# Designing a minibinder for an alanine-rich surface on a phosphotransferase

The site on this phosphotransferase from Alphaproteobacteria posed a mixed chemical problem. Its helices offered a largely nonpolar surface rich in alanine, while nearby loops presented backbone groups, small polar residues and charges of both signs. A 63-residue, three-helix minibinder had to cover the nonpolar surface without leaving polar groups buried and unpaired.

Target sequence: MNKAAPSGAASGEVADARDGCPVRIRRPTFSSRAHHSRSTHVVECLDLIPSSRQEIVRHALAEAFGAGRMAARFRRLKGGVSGALICRVDIGERCYVLRVEPERTAVHHRRRGFACMTIAAAAGVAPAVHYADPVGGVAIMDFVDPRPLSEHPGNTAGLVRELGGLVNRLQSTPTFVPLDQPGDIVATVLATLDRSGLLARGLLDGHRENLARIRAAIPWTPCGLVSSHNDPNPRNLIFDGRRLWLIDWELAACNDPLFDLAIVTFELAATEDLAKVLCVAAGRTPSRSFLARLAVTRLLARLFYGGIALEALAAGPGAAPEHTIDGLTPAEFHRAVLEGRLAVDGPDIARAFGMMSLATFMRGVSEPGFDEVLAWARDAEAP

Starting binder sequence: FKWIYKVLYQAALEKAKEAIKNGASDDEIDAYYKYLNFLSKKLGYLPFKNKEEMKKYAKKIFK

Predicted complex (target, then binder):
């Protein structure tokens, strides 16, 4: 399919994970197993793959790159909380990513994520997909060599402009399937959290009342939904020295066209000027009404993600009622993470994130002038 | 944010492993079993069929 021109060899910089983690695999030239170059390279390369998954991986490589004695070198890229086995696979001069989903993942979940990823890749938003088998839980795509986002040549505004262009392109693709629970997912998450009992009676009254106000002005609708990543935060971007890519399509579904834009405004396009750059790049006119609709959508996203985090805590053993919603501001939260006072994989992150999100929602709807923002958001033109 | 569910899942596995080693009550083990299955649903993982499958899986994780 993607037959590179004869001189399509990658630049050859096997730039390891940036930031001083050299991943030059000293080229295990083949283990002692076969003591020969070609066939043992293939066998040895599969050593990182659990034996129960090796045949499925072997099949995937053959389908993507041709059957036979392919000399492939494997190096594990990730561990930790990912759950999936992520390997870099070098074949000749070309580099790829092999993703092997945990055996315990459900096939229907893989089907949705792999389908969305494939559509996004065809649109040039995600790295190219060479193989995707949701039943076996295996995907192969281009390796994109990450560099720090701070190295983007257009600085923050250029980064935001490029990301807006990616979102615009994504929204023009065949519309993604909905999440498993259709309807107003913000309302659903809030109701579930309220019923959980984690938050003392009355603590969510303001949230419920203001969600109702927002929905009276901007009713939820199944119309006009577009393909949405649903989590385009900086950790799901790869800058490769030339362009941006979006990765991690597990939450992708159809959604409100402003939802991805709102999430980008949390960290990257967090000023009015940058939000306007984002909107223009996404093919939108940043009128007062549109920016107001975006601001309200930011609040809805806060409520959604805060609700998700706290619902997950409420389900856990020993959950005790919380008697206050006293969350950090987003700036304080991000600073705590950056400075290591709050570990993203630590025991306190879900509560801190959930409380930050719920508190940010209430601060936003309590700002002087919110009634005007809501009126402007109501008047925004439908597309 | 699936990463939140993933963090909670890993932490619950580690706590379940420690509880098993310490001879925790059947009720405490059952609470972890139910919670891990709740998180599995959110993550798109298959639920554990029973507490024994969960215990075997938890023993396989390293610190």
């Amino acid at each position: 399919m993607n037959k590179a021109a004869p001189s399509g060899a990658a630049s050859g910089e096997v730039a390891d994970a940036r930031d001083g983690c050299p991943v030059r695999i000293r080229r295990p030239t083949f283990s002692s197993r076969a003591h020969h170059s070609r066939s043992t390279h293939v066998v040895e390369c599969l050593d990182l793959i659990p034996s129960s998954r090796q045949e499925i991986v072997r099949h995937a490589l053959a389908e993507a790159f041709g059957a036979g004695r392919m000399a492939a070198r494997f190096r594990r890229l990730k561990g930790g909380v990912s759950g999936a086995l992520i390997c870099r696979v070098d074949i000749g001069e070309r580099c790829y990513v092999l993703r092997v989903e945990p055996e315990r993942t459900a096939v229907h979940h893989r089907r949705r994520g792999f389908a969305c990823m494939t559509i996004a890749a065809a649109a040039g938003v995600a790295p190219a997909v060479h193989y995707a088998d949701p039943v076996g839980g295996v995907a192969i795509m281009d390796f994109v060599d990450p560099r720090p986002l701070s190295e983007h040549p257009g600085n923050t505004a250029g980064l935001v402009r490029e990301l807006g262009g990616l979102v615009n392109r994504l929204q023009s693709t065949p519309t993604f399937v909905p999440l498993d629970q259709p309807g107003d997912i913000v309302a659903t998450v809030l109701a579930t959290l309220d019923r959980s009992g984690l938050l003392a009676r009355g603590l969510l009254d303001g949230h419920r009342e203001n969600l109702a106000r927002i929905r009276a002005a901007i009713p939820w609708t199944p119309c006009g939904l577009v393909s949405s990543h649903n989590d385009p935060n900086p950790r799901n971007l790869i800058f490769d020295g030339r362009r941006l890519w979006l990765i991690d399509w597990e939450l992708a579904a159809c959604n409100d066209p402003l939802f991805d834009l709102a999430i980008v405004t949390f960290e990257l396009a967090a000023t009015e000027d940058l939000a306007k750059v984002l909107c223009v790049a996404a093919g939108r006119t940043p009128s007062r009404s549109f920016l107001a609709r975006l601001a309200v959508t930011r609040l809805l996203a806060r409520l959604f993600y805060g609700g998700i985090a706290l619902e997950a805590l409420a389900a856990g053993p020993g959950a005790a009622p919380e008697h206050t919603i006293d969350g950090l501001t987003p700036a304080e939260f991000h600073r705590a993470v950056l400075e290591g006072r709050l570990a993203v994989d630590g025991p306190d992150i879900a509560r801190a994130f959930g409380m930050m999100s719920l508190a940010t929602f209430m601060r936003g709807v309590s700002e002087p002038g919110f009634d005007e923002v809501l009126a402007w958001a109501r008047d925004a033109e439908a597309p | 944010f699936k990463w939140i569910y993933k963090v909670l899942y890993q932490a619950a596995l580690e706590k379940a492993k420690e509880a098993i080693k310490n001879g925790a009550s059947d009720d405490e083990i059952d609470a972890y079993y139910k919670y891990l299955n709740f998180l599995s649903k959110k993550l798109g993982y298959l639920p554990f069929k029973n507490k024994e499958e969960m215990k075997k899986y938890a023993k396989k994780i390293f610190k």

All structures and binding outcomes here were computed, and none was measured in the laboratory.

At the start, the binder's first helix lay against target Ile308, Ala309, Ala312 and Ala350, and its second covered Ala312 and Ala315 to Pro317. The following loop hydrogen-bonded to the target backbone at Arg104 and Ala106, and the third helix also met Arg104. Each design was compared with the parent sequence, meaning the best one up to that point.

## Design 1: Y32M

With Y32M, the design was expected to be a stronger binder, and it became the parent sequence. Tyr32, in the binder's second helix, had rested on target Pro317, whereas the methionine made no steady contact. Elsewhere, binder Tyr9 and Gln10 engaged target Ser82 as Lys6 left it, and binder Tyr45 reached target Pro102. The benefit may therefore have come indirectly, through a small shift in how the binder sat.

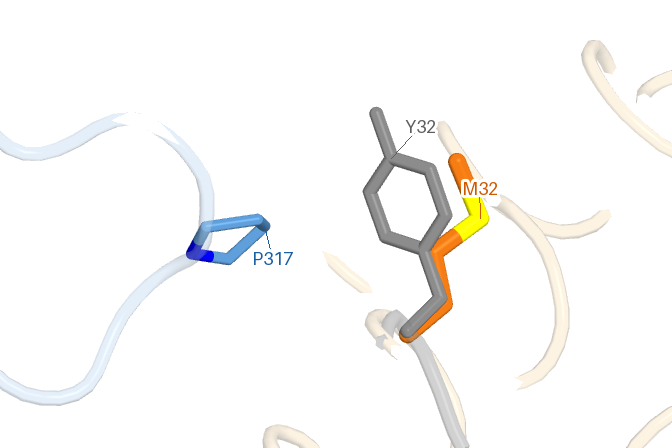
Y32M near target Pro317, with the old side chain in gray, the new one in orange and target residues in blue. These views use one predicted model apiece and draw its polar contacts as dashes; the text follows the consensus of the predictions, so the two can differ.

## Design 2: Y35Q+Y45E+L46I

The predicted effect of Y35Q+Y45E+L46I was strongly negative. In the second helix, Gln35 kept the hydrogen bond to the backbone of target Ala312 but no longer covered Pro317. In the binder's loop, Tyr45 had bonded to the backbone of target Ser82 and lain against Pro102 and Thr105, all of which Glu45 only grazed. Ile46 preserved its position's backbone bonds. Losing two aromatic rings was a plausible cause, although no substitution was tested alone.

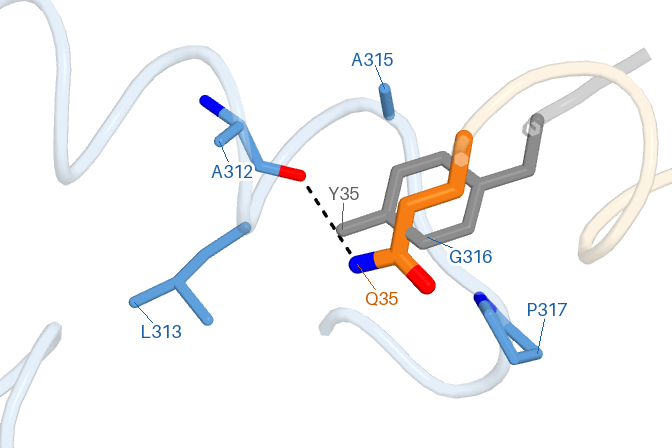
Y35Q with target Ala312, Leu313, Ala315, Gly316 and Pro317.

## Design 3: F1L

F1L left predicted binding about the same and was not kept. The binder's N-terminal phenylalanine had touched target Leu251, Phe304, Tyr305 and Ile308, while leucine held on to Tyr305 and found Phe353. This nonpolar patch apparently accepted more than one arrangement and did not require a ring.

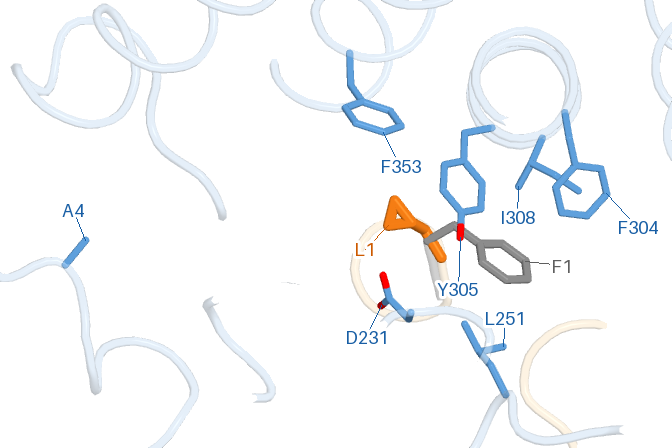
F1L among target Leu251, Phe304, Tyr305, Ile308 and Phe353.

## Design 4: F1Y+K2L

F1Y+K2L was expected to give a weaker binder, so the parent sequence stayed. Tyr1 met target Asn233, Tyr305 and Phe353, and Leu2 touched target Leu251 as lysine had. Further along the first helix, Tyr9 and Gln10 lost their hold on the target loop at Val81 and Ser82. Either the added hydroxyl or the missing positive charge could have been responsible.

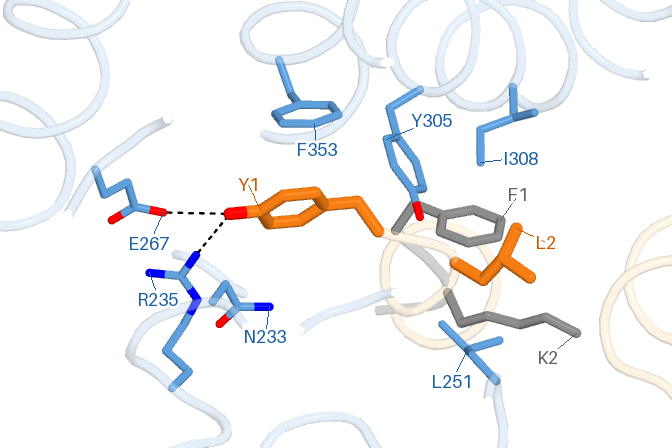
F1Y+K2L with target Asn233, Leu251, Tyr305, Ile308 and Phe353.

## Design 5: Y35W

Y35W had a positive predicted effect and was carried forward. Like tyrosine, tryptophan hydrogen-bonded to the backbone of target Ala312 and covered Ala315, Gly316 and Pro317. Binder Val7 gained contact with target Gly346, and binder Leu8 with Leu313 and Pro347, although the salt bridge from binder Lys42 to target Glu311 was lost. Small target residues leave backbone exposed, which probably suited a broad ring carrying its own hydrogen-bond donor.

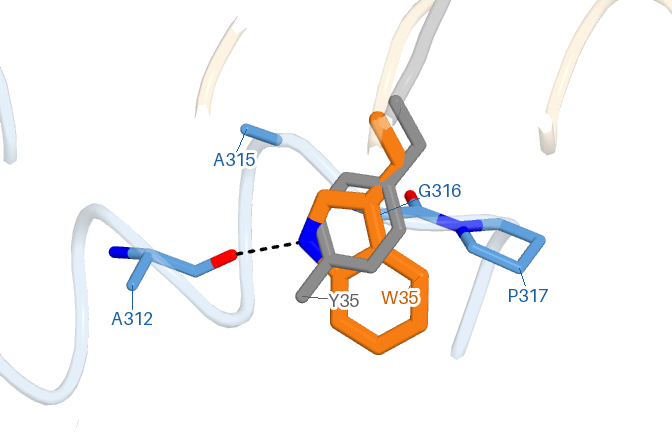
Y35W with target Ala312, Ala315, Gly316 and Pro317.

## Design 6: V7W

A much weaker binder was expected from V7W, and it was dropped. Val7, in the first helix, had sat against target Asp345 and Gly346. With tryptophan there, the prediction gave no reliable placement, so no new contacts could be read. The large ring may simply have lacked room so near the target backbone.

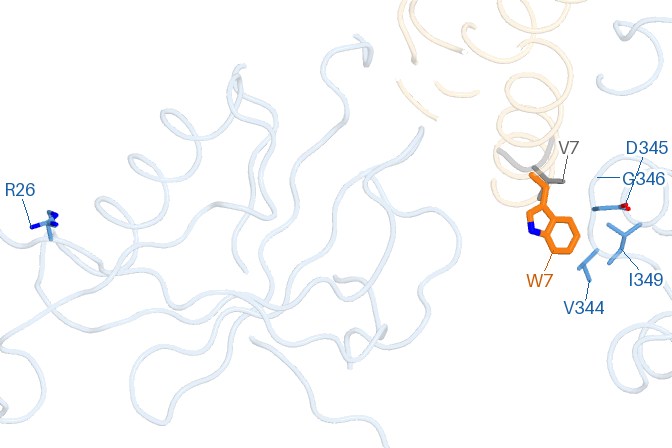
V7W near target Val344, Asp345, Gly346 and Ile349.

## Design 7: F1L+E53I+Y57Q

For F1L+E53I+Y57Q the predicted effect was negative, and none was retained. Leu1 lay against target Phe304, Tyr305 and Ile308. In the third helix, Ile53 lost glutamate's salt bridge to target Arg104, and Gln57 lost tyrosine's packing against it. The arginine also exchanged a hydrogen bond with binder Pro47 for bonds with Tyr9 and Ser40. Since F1L had been neutral in an earlier parent sequence, the third-helix pair was the likelier cause.

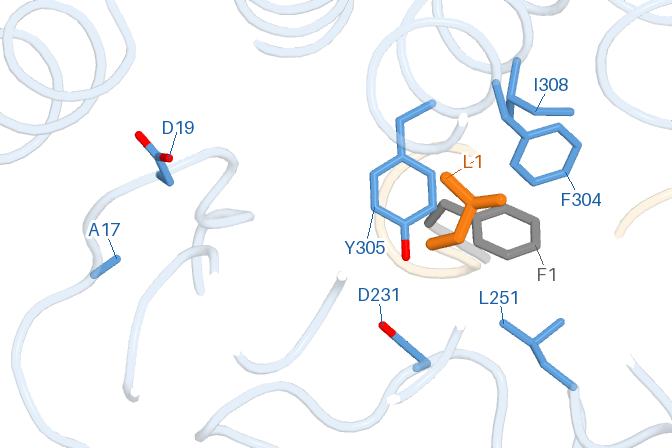
F1L with target Asp231, Leu251, Phe304, Tyr305 and Ile308.

## Design 8: K42F

The K42F design was expected to be a far weaker binder and was set aside. Lys42, in the second helix, had only brushed target Glu311, while phenylalanine pressed against both Ile308 and Glu311. Meanwhile, binder Ile4 lost target Ala309 and binder Tyr5 lost Ala312. The ring may have crowded the first helix out of position, at a cost its own contacts could not repay.

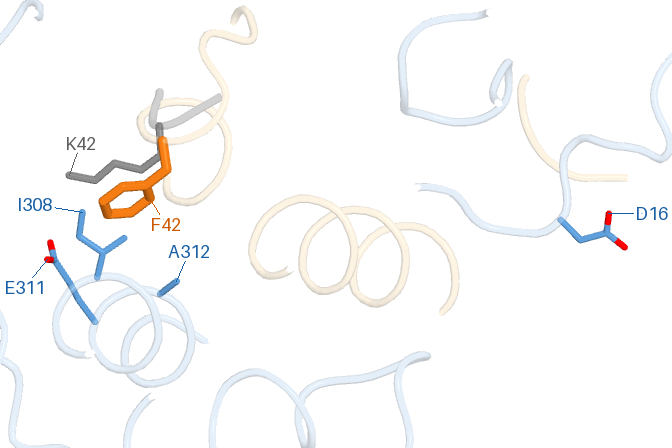
K42F with target Ile308, Glu311 and Ala312.

## Design 9: A11M

A11M had a negative predicted effect and was not carried forward. Ala11, in the first helix, had scarcely reached target Asp345 to Pro347. Methionine settled on Pro347, but binder Leu8 lost that same proline and binder Val7 lost Gly346. The longer side chain seemed to compete with its neighbours for surface they already covered.

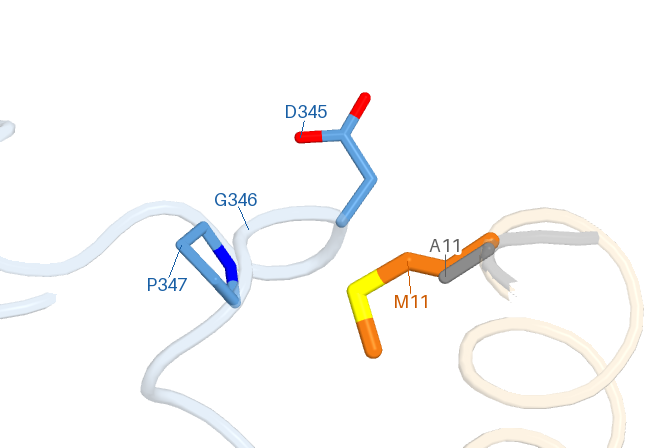
A11M with target Asp345, Gly346 and Pro347.

## Design 10: F38W+L43M

F38W+L43M was expected to give a stronger binder, and both second-helix substitutions entered the parent sequence. Trp38 covered target Glu311, Ala312 and Ala315, just as phenylalanine had. Met43 lightly touched target His109, where leucine had made no steady contact. A wider ring may have covered the alanines more fully, but the contacts changed too little to explain the gain or assign it to either substitution.

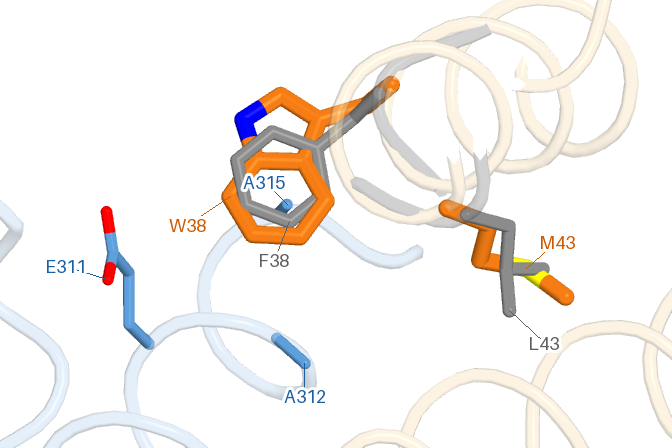
F38W+L43M with target Glu311, Ala312 and Ala315.

## Design 11: Y5S+L8F

The predicted effect of Y5S+L8F was severely negative, and the pair was discarded. In the first helix, Tyr5 had covered target Ile308 and Ala312, and Leu8 had nestled among Ala312, Leu313, Pro347 and Ala350. Neither replacement could be placed with confidence. Serine may have left a gap, or phenylalanine may have overfilled the space that leucine occupied.

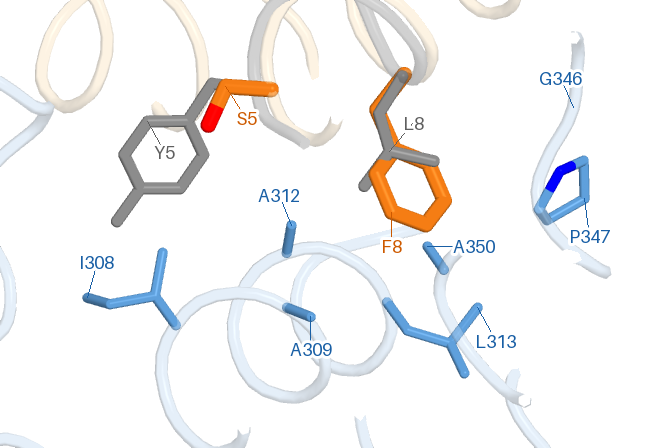
Y5S+L8F with target Ile308, Ala312, Leu313, Pro347 and Ala350.

## Design 12: E53Y+Y57W

With E53Y+Y57W, the design was expected to be a much weaker binder, leaving the parent sequence unchanged. Neither new ring made steady target contact, so the third helix lost both its salt bridge and its packing with target Arg104. Binder Pro47 also lost its bond to Arg104, while binder Tyr9 and Ile61 left target Ser82 and Val81, respectively. The added bulk perhaps kept this helix from settling against the target loops.

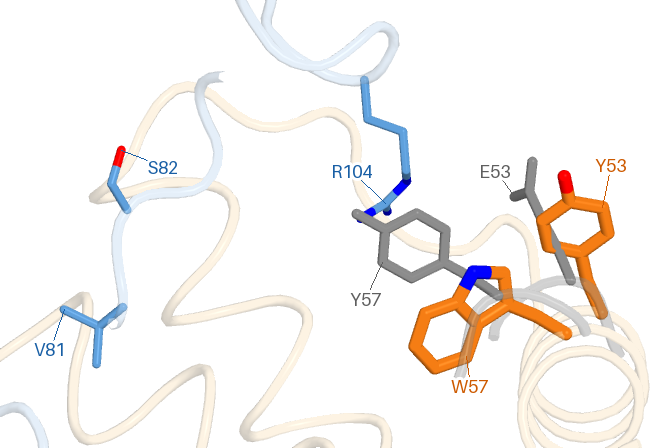
E53Y+Y57W with target Val81, Ser82 and Arg104.

## Design 13: F1M+M32W+Y57L

For F1M+M32W+Y57L the predicted effect was positive, and all three were retained. Met1 touched target Tyr305 and Phe353, giving up phenylalanine's contacts with Leu251, Phe304 and Ile308. Trp32 rested on target Pro317, as Met32 had come to do, and binder Ala31 joined it. Leu57 met target Val81 instead of Arg104, which traded binder Glu53 and Pro47 for hydrogen bonds with Tyr9 and Ser40.

The Glu53 salt bridge thus appeared dispensable. However, the same trade had occurred in design 7, so it could not explain the gain by itself, and no single substitution could be credited.

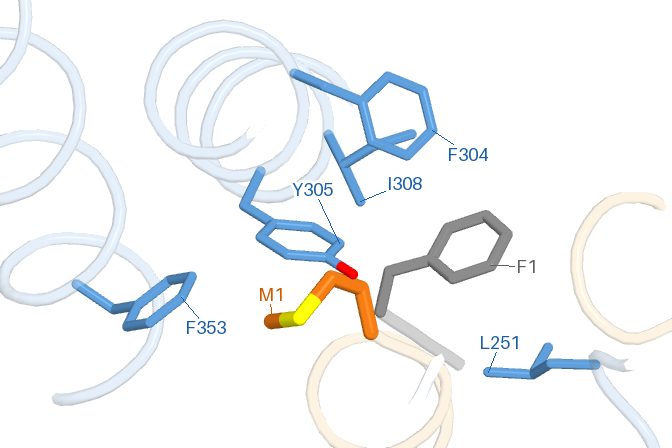
F1M among target Leu251, Phe304, Tyr305, Ile308 and Phe353.

## Design 14: I4V+L46N+F62K

I4V+L46N+F62K was about neutral for predicted binding and was not adopted. The shorter Val4 kept target Ala309 but lost Ala350 and Phe353. Asn46 preserved the loop's backbone bonds to target Arg104 and replaced leucine's packing there with another hydrogen bond. Binder position 62 had no steady contact before or after. Position 46 seemed to work mainly through its backbone, though gains and losses could have cancelled.

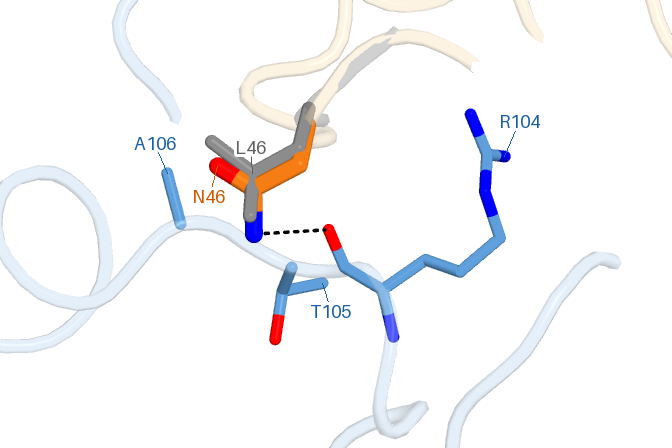
L46N with target Arg104, Thr105 and Ala106.

## Design 15: Y45M

A weaker binder was expected from Y45M, and tyrosine stayed. Tyr45 had bonded to the backbone of target Ser82 while lying against Pro102, Arg104 and Thr105. Methionine kept only Arg104, and binder Gln10 and Ser40 lost their hydrogen bonds to the target. Tyrosine's ring and hydroxyl probably linked two target loops in a way that neither methionine nor the earlier glutamate could.

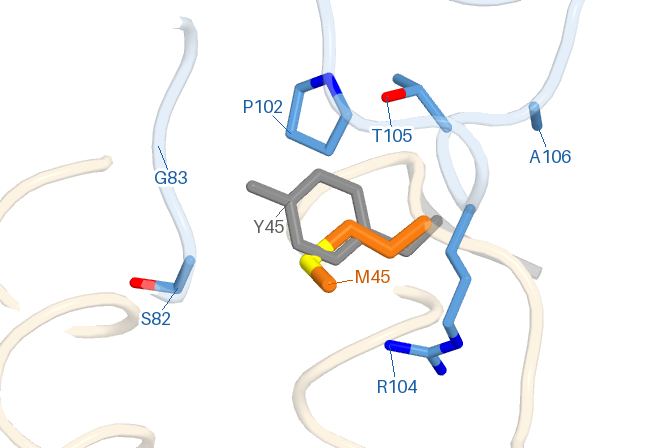
Y45M with target Ser82, Pro102, Arg104 and Thr105.

## The resulting binder and the target's preferences

Design 13 was the best overall and was expected to be a far stronger binder than the start, from which it differed by F1M+Y32W+Y35W+F38W+L43M+Y57L.

Final binder sequence: MKWIYKVLYQAALEKAKEAIKNGASDDEIDAWYKWLNWLSKKMGYLPFKNKEEMKKLAKKIFK

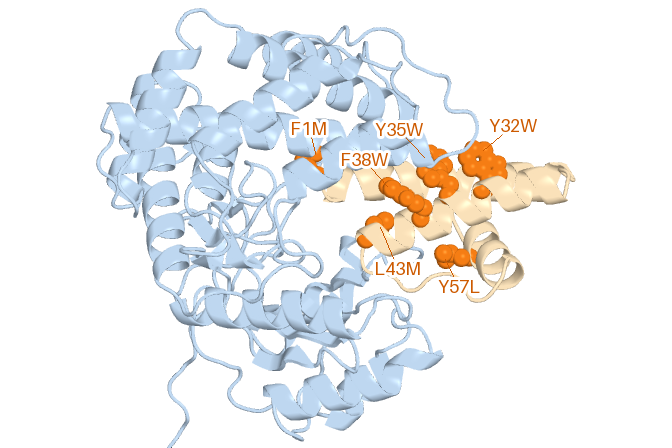
The whole final complex, with the target in pale blue, the binder in pale orange and side chains that differ from the start as orange spheres.

On the target's nonpolar helices, the predictions favored a closely fitted first helix, with binder Ile4, Tyr5, Val7 and Leu8 at its center and Lys2 and Lys6 pairing with target Glu250. Binder position 1 accepted phenylalanine, leucine or methionine. Over target Ala312 to Pro317, they favored broad aromatic side chains, most clearly tryptophan at binder position 35, which could also bond to backbone. Tryptophans at 32 and 38 were supported only in combination with other substitutions.

At the target's loops, the predictions favored tyrosine at binder position 45, backbone hydrogen bonds from positions 44 and 46, and polar partners for target Arg104, which did not have to be charged. They disfavored the bulkier side chains tried at binder positions 7, 11 and 42, and the paired replacements at 5 and 8 and at 53 and 57. Added size was predicted to help where it preserved a residue's existing interactions, as at 35, and to hurt where it disturbed the packing of the first helix.